# Mutating a minibinder against a DUF473 domain-containing protein

The target was a DUF473 domain-containing protein from Methanosarcinaceae.

Target sequence: MEYIALTGIADSVIEILKKHELRTLEIRNPQNFFGVLGLNAGDSVLLTSTSLQDLTDGTSGLIAKVIQKEISVHSFVSSNDLYIEERETLSARIQLECRHMARVRSVISNEIGKPVRVDARDISCYEAR

Starting binder sequence: MKRYISDDDLFEALMRFMKGEIYRYIRRRGLTGEERAEVLSRLFDILREKVKEINRLLRAAAQ

All structures and binding changes described here were predicted by computation, not observed in experiments.

## Design 1: F17A and L47K

In the starting binder, F17 on helix 1 lay against target R28, P30, F33 and L90, while L47 on helix 2 touched target F34. Together, F17A and L47K were predicted to be very harmful, and the start remained the working design. No reliable complex emerged. Removing a ring or placing a charge against a nonpolar surface could each have been responsible.

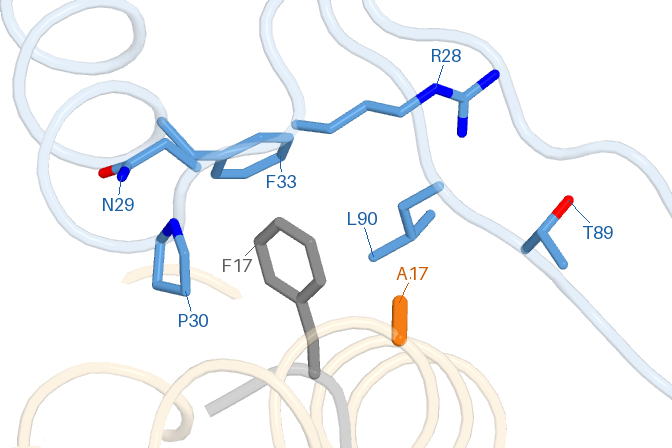
F17A near target R28, P30, F33 and L90, with the old side chain gray, the new one orange and target residues blue. In every panel, a dashed line is a polar contact in that particular model; the text counts only contacts that most of the models share.

## Design 2: K50Q

Binder K50, on helix 2, rested on target F34. K50Q was superior by the score and entered the working design. Glutamine kept that contact and hydrogen-bonded to the backbone of target G113, while binder R42 gained a salt bridge to target E111. A neutral amide probably suited this meeting of ring and backbone better than a charge did.

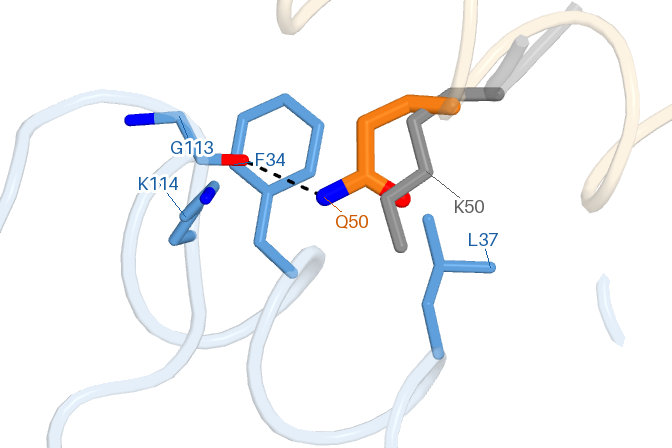
K50Q beside target F34, L37 and G113.

## Design 3: L57K

Farther along helix 2, L57 contacted target K69 and I71. L57K was far inferior by the score and was dropped. The lysine reached target L37 but left I71 and sat near the positive K69, suggesting both repulsion and poorer hydrophobic packing.

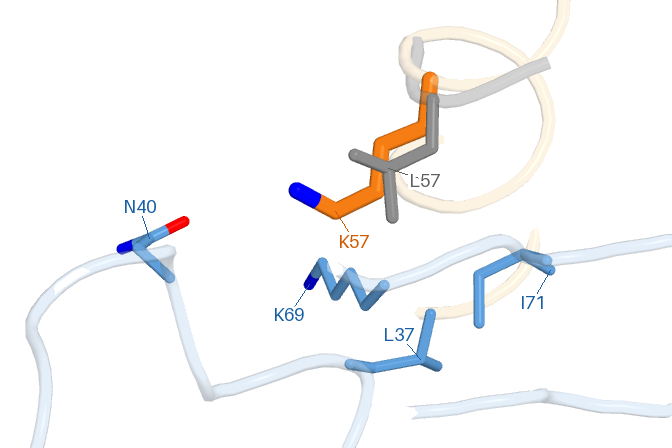
L57K among target L37, K69 and I71.

## Design 4: K2R and M18A

In the working design, loop residue K2 had no lasting target contact, whereas M18 on helix 1 touched target F34 and I112. The pair was predicted to be harmless, but brought no clear gain and was not kept. Alanine still met F34, and binder I22 settled against target I112, perhaps making up for the shorter side chain.

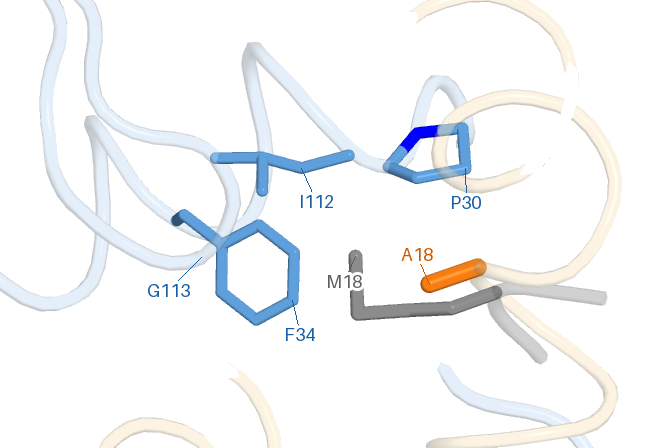
M18A near target P30, F34 and I112.

## Design 5: A13I

Binder A13, on helix 1, only grazed target E88. A13I was predicted to be helpful and was carried forward. Isoleucine lay along target strand residues E88, T89 and L90, probably filling space that alanine had left open.

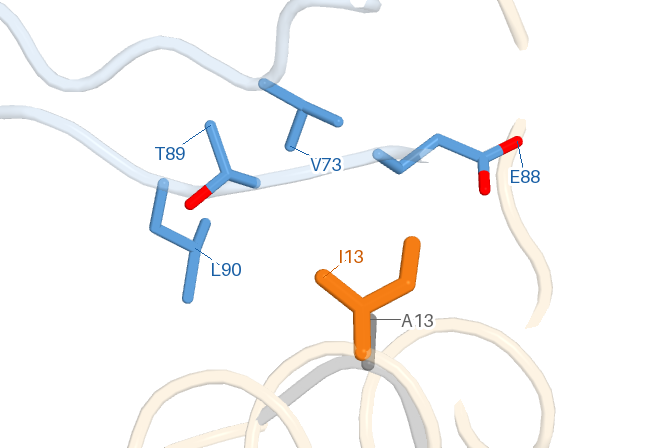
A13I alongside target E88, T89 and L90.

## Design 6: I13Y and L14I

Binder I13 covered target E88 to L90, and its neighbor L14 touched target F34 and L90. By the score, the double mutant was greatly inferior, and it was discarded. It could not be placed reliably on the target. Tyrosine may have been too bulky, or isoleucine's branching may have fitted poorly at position 14.

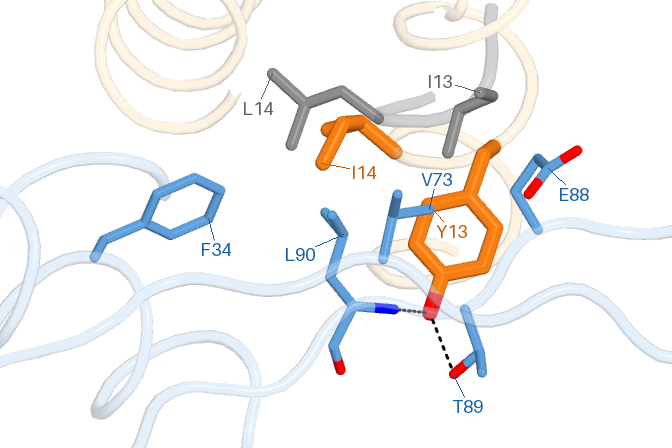
I13Y and L14I with target F34, E88, T89 and L90.

## Design 7: L14Q

Binder L14, spanning target F34 and L90, was next mutated alone. L14Q was predicted to be very harmful, so leucine stayed. Glutamine touched L90 but lost F34, and binder I13 and I46 also shed contacts. A polar amide was probably a poor match for two hydrophobic partners.

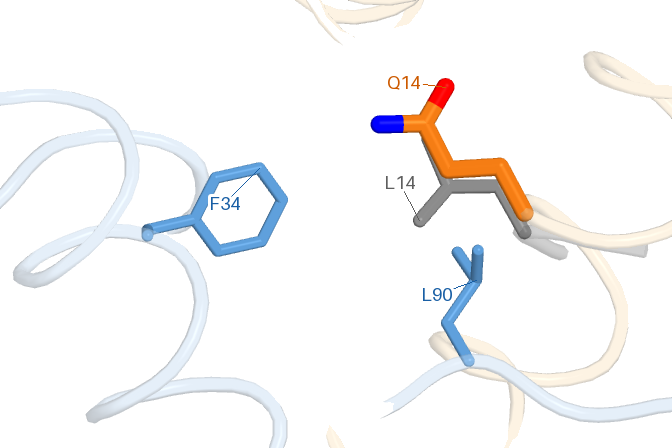
L14Q with target F34 and L90.

## Design 8: L10M and Y25H

On helix 1, L10 brushed target L90 and Y25 leaned on target I112. The combination was superior by the score and became the working design. Methionine lightly touched target V73 and L90, and histidine retained I112. Binder Q50 gained target L37, but other contacts disappeared, including that between binder L14 and target L90. These shifts did not clearly explain the gain, and neither mutation could be credited alone.

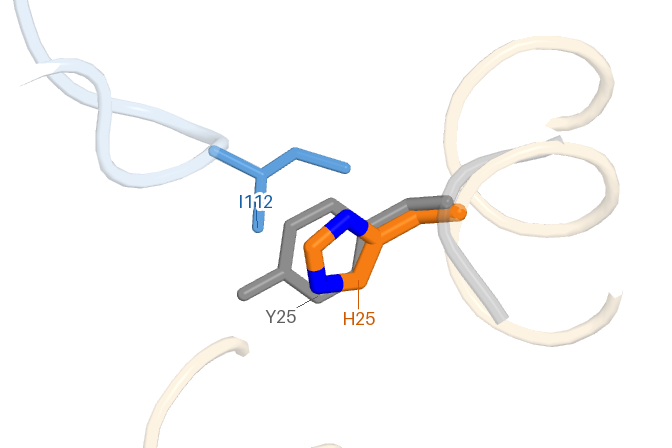
Y25H next to target I112.

## Design 9: R16I, I46A and L58F

On helix 1, R16 formed a salt bridge with target E88, although it also lay against the positive R87. On helix 2, I46 touched target E111, G113 and K114, and L58 touched target I71 and V73. The trio was predicted to be highly harmful and was rejected. Binder I16 could form no salt bridge, A46 retained only target K114, and binder R42 lost its salt bridge too. Since binder F58 kept leucine's partners, the losses at the other positions offered the likelier explanation.

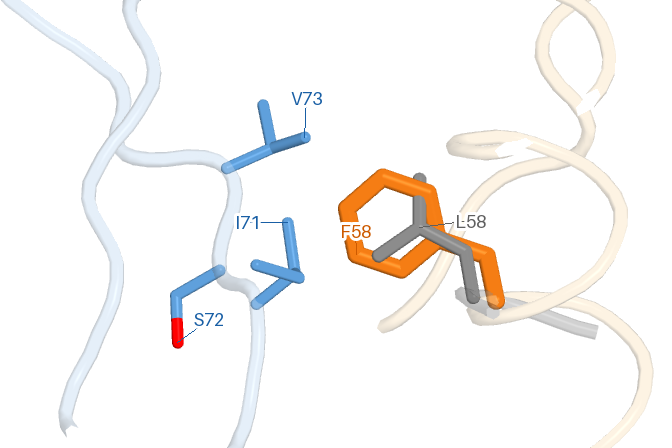
L58F beside target I71, S72 and V73.

## Design 10: A37D

Binder A37, on helix 2, made no persistent contact with the target. A37D was about level by the score and was not adopted. Aspartate found no target partner either, which probably explained why its charge mattered little.

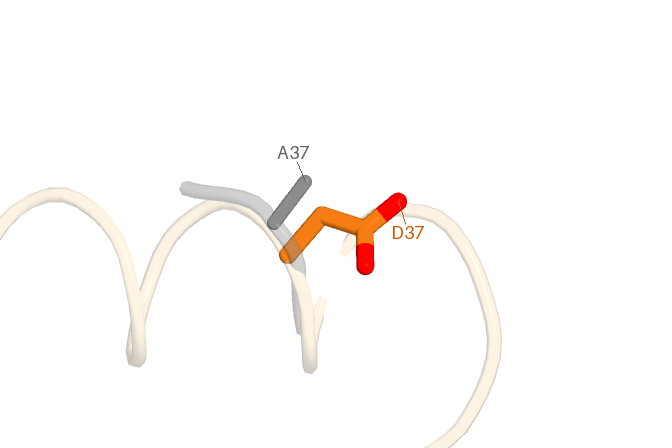
A37D, with no target residue near enough to be drawn.

## Design 11: F17L and L58M

The ring of binder F17 met target R28, P30, F33 and L90, while binder L58 met target I71 and V73. This design was far inferior by the score, leaving the working design unchanged. Leucine at 17 retained only target P30, and methionine at 58 shifted to target S72. Both replacements were hydrophobic, so size and shape apparently mattered at one or both sites.

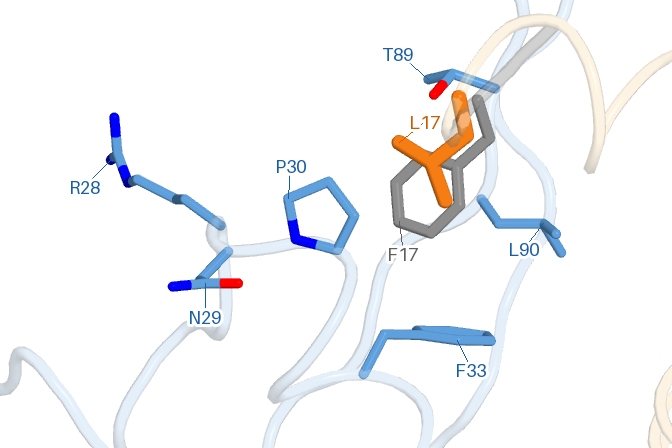
F17L among target R28, P30, F33 and L90.

## Design 12: M10N

Binder M10 made only glancing contact with target V73 and L90. M10N was predicted to be very harmful and was set aside. Asparagine had no stable target contact. So small a loss hardly explained the size of the effect, though asparagine's polarity and low helix propensity may have contributed.

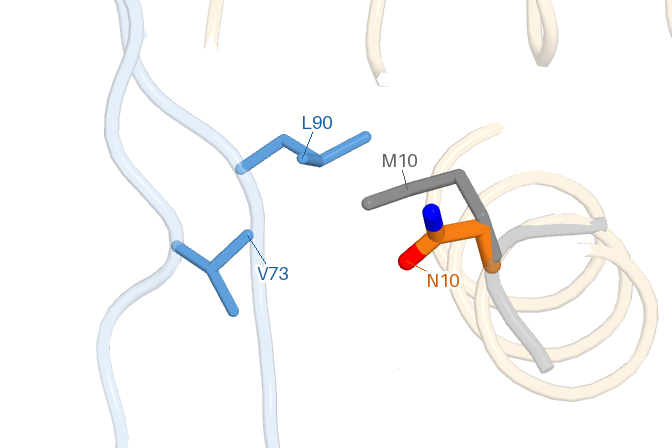
M10N near target V73 and L90.

## Design 13: M10L and I22W

On helix 1, M10 skimmed target V73 and L90, and I22 skimmed target I112. The pair was much inferior by the score and was not retained. The model gave no dependable binding arrangement. Because earlier working designs had accommodated leucine at 10, crowding by tryptophan was the more plausible cause.

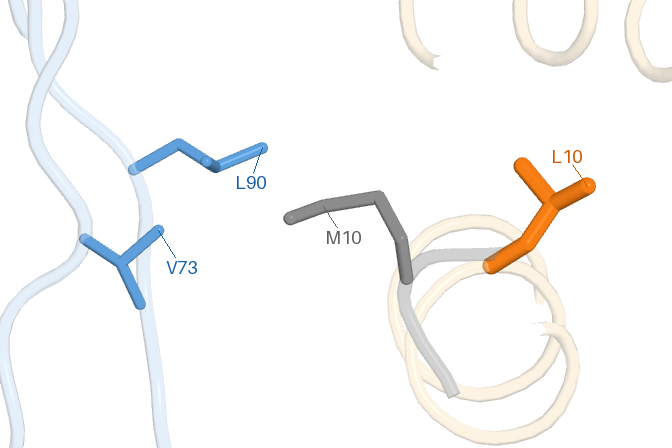
M10L overlaid on the earlier design's pose, with target V73 and L90.

## Design 14: L43V and Q50K

On helix 2, L43 touched target I112, while Q50 touched target F34 and L37 and hydrogen-bonded to G113. These mutations were predicted to be harmful, and neither was kept. Valine scarcely reached I112, and lysine held only F34. Losing the hydrogen bond fitted the lesson of design 2, although the shorter valine may have shared the blame.

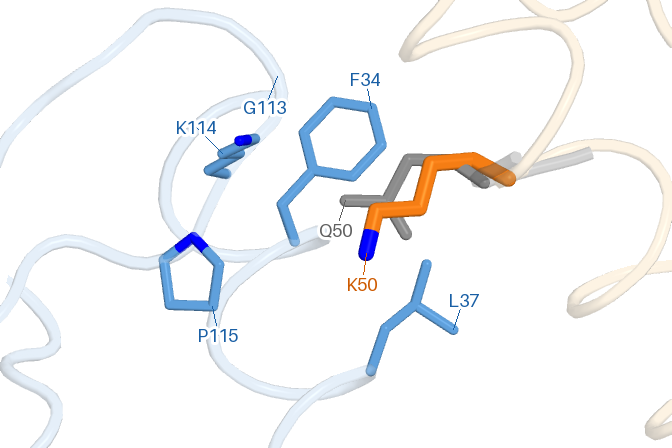
Q50K beside target F34, L37 and G113.

## Design 15: E21L

Binder E21, on helix 1, was in marginal contact with target I112. E21L was predicted to be harmless but no real advance, so the working design stood. Leucine nestled against target Q31 and I112, an example of added contact without added predicted benefit.

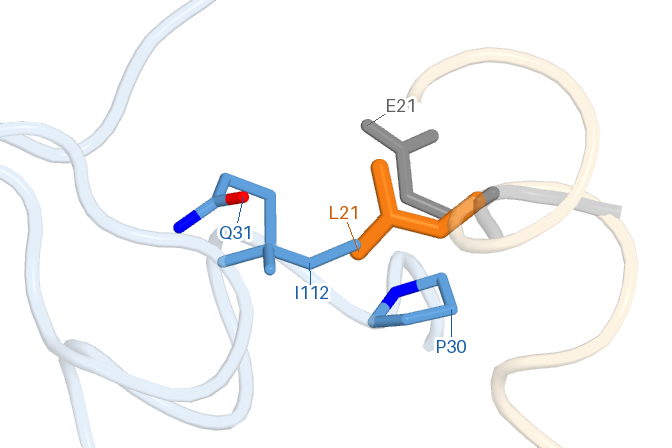
E21L near target P30, Q31 and I112.

## Design 16: Q50F and L58F

Binder Q50 linked target F34, L37 and the G113 backbone, and binder L58 sat on target I71 and V73. Placing phenylalanine at both positions was predicted to be severely harmful, and the design was dropped. No trustworthy complex was obtained. A phenyl ring could not replace glutamine's hydrogen bond, and either site may have been overfilled.

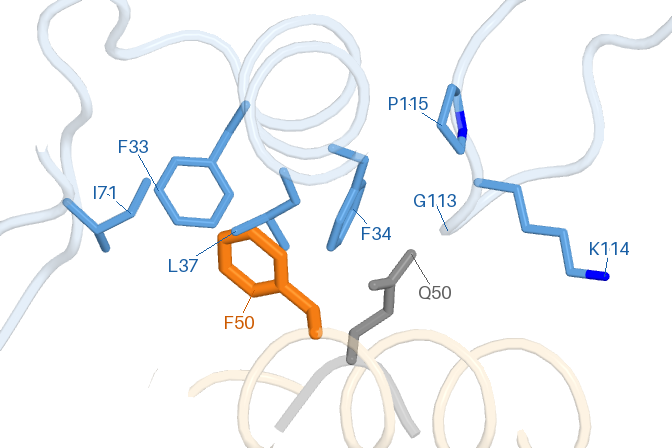
Q50F overlaid on the earlier design's pose, with target F34, L37 and G113.

## Design 17: M18A, E21L and V39F

Binder M18 touched target P30, F34 and I112, binder E21 grazed I112, and V39 on helix 2 had no regular target partner. The triple mutant was superior by the score and became the working design. Alanine retained target F34, leucine spread over target P30, Q31 and I112, and phenylalanine also reached I112. M18A and E21L had made little difference in separate designs, so the gain may have come from V39F or from joint repacking, with leucine using room vacated by methionine.

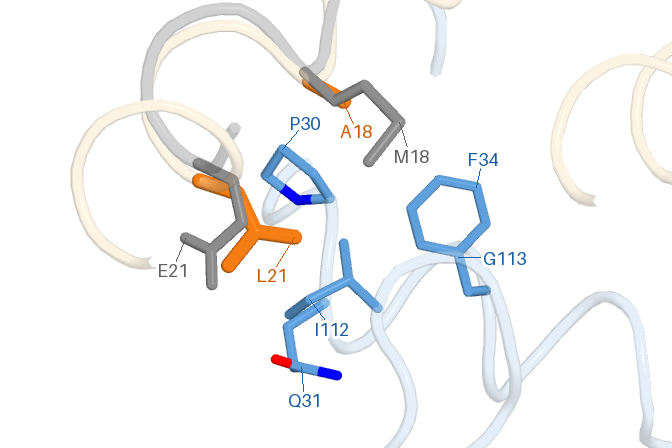
E21L and M18A with target P30, Q31, F34 and I112.

## Design 18: F17Q, R42K and E53I

Binder F17 still contacted target R28, P30, F33 and L90. On helix 2, R42 formed a salt bridge with target E111, and E53 brushed target L37. By the score this design was inferior, and it was not carried forward. Glutamine touched target T89 and L90 and hydrogen-bonded to the L90 backbone, but lost the ring's other partners. Lysine lost the salt bridge, while isoleucine settled on L37. The new interactions may have partly offset the losses, since the decline was milder than in the other designs that replaced F17.

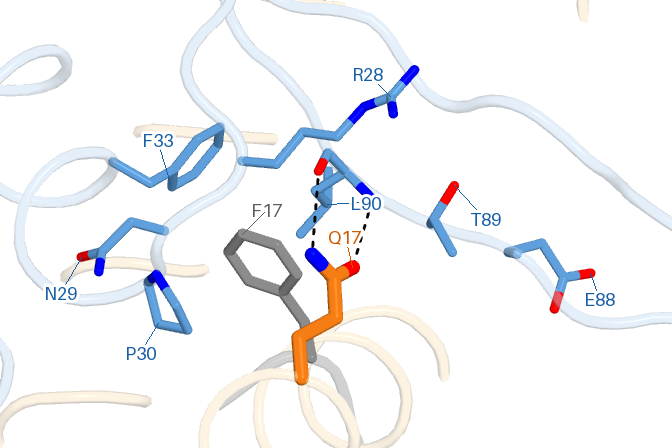
F17Q among target P30, F33, T89 and L90.

## Design 19: Q50D, E53D and L58Q

Along helix 2, Q50 engaged target F34, L37 and G113, E53 just reached target L37, and L58 covered target I71 and V73. The set was predicted to be very harmful and was rejected. Its placement on the target was uncertain. Two aspartates may have weakened the helix, and the one at 50 could not donate a side-chain hydrogen bond. Glutamine at 58 may also have suited its nonpolar partners poorly.

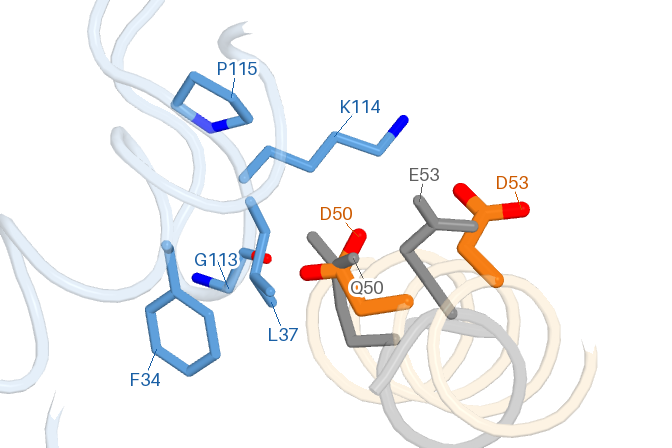
Q50D and E53D overlaid on the earlier design's pose, with target F34, L37 and G113.

## The final design

Design 17 was the best overall and was far superior to the start by the score, with a confidently modelled interface. It carried L10M, A13I, M18A, E21L, Y25H, V39F and K50Q.

Final binder sequence: MKRYISDDDMFEILMRFAKGLIYRHIRRRGLTGEERAEFLSRLFDILREQVKEINRLLRAAAQ

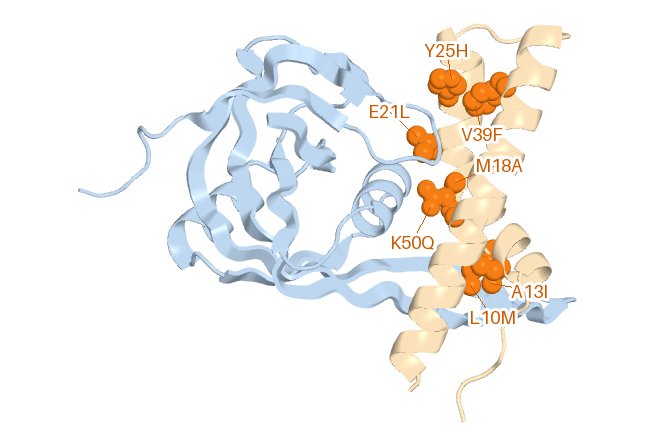
The final complex, with the target pale blue, the binder pale orange and side chains that differ from the start as orange spheres.

## What the predictions favored

The predictions favored close hydrophobic packing over target P30, F33, F34 and L90. On binder helix 1, this meant an aromatic ring at 17, leucine at 14 and isoleucine rather than alanine at 13. Alanine sufficed at 18, where it accompanied leucine at 21. Binder L21, H25, F39 and L43 surrounded target I112. On helix 2, L47 and I54 extended the nonpolar face, and leucines at 57 and 58 covered the target strand around I71 and V73.

The clearest polar preference was glutamine at binder position 50, hydrogen-bonded to the backbone of target G113. The best design also retained salt bridges from binder R16 and R42 to target E88 and E111, respectively, and binder I46 against the target loop, although none of these was tested alone.

The predictions argued against a positive charge at binder position 57, beside target K69, and against polar amides at binder positions 10 and 14. With less certainty, because the mutations came in groups, they also disfavored shrinking binder F17, L43 or I46, placing a charge at 47, and introducing large rings at 13, 22 or 50.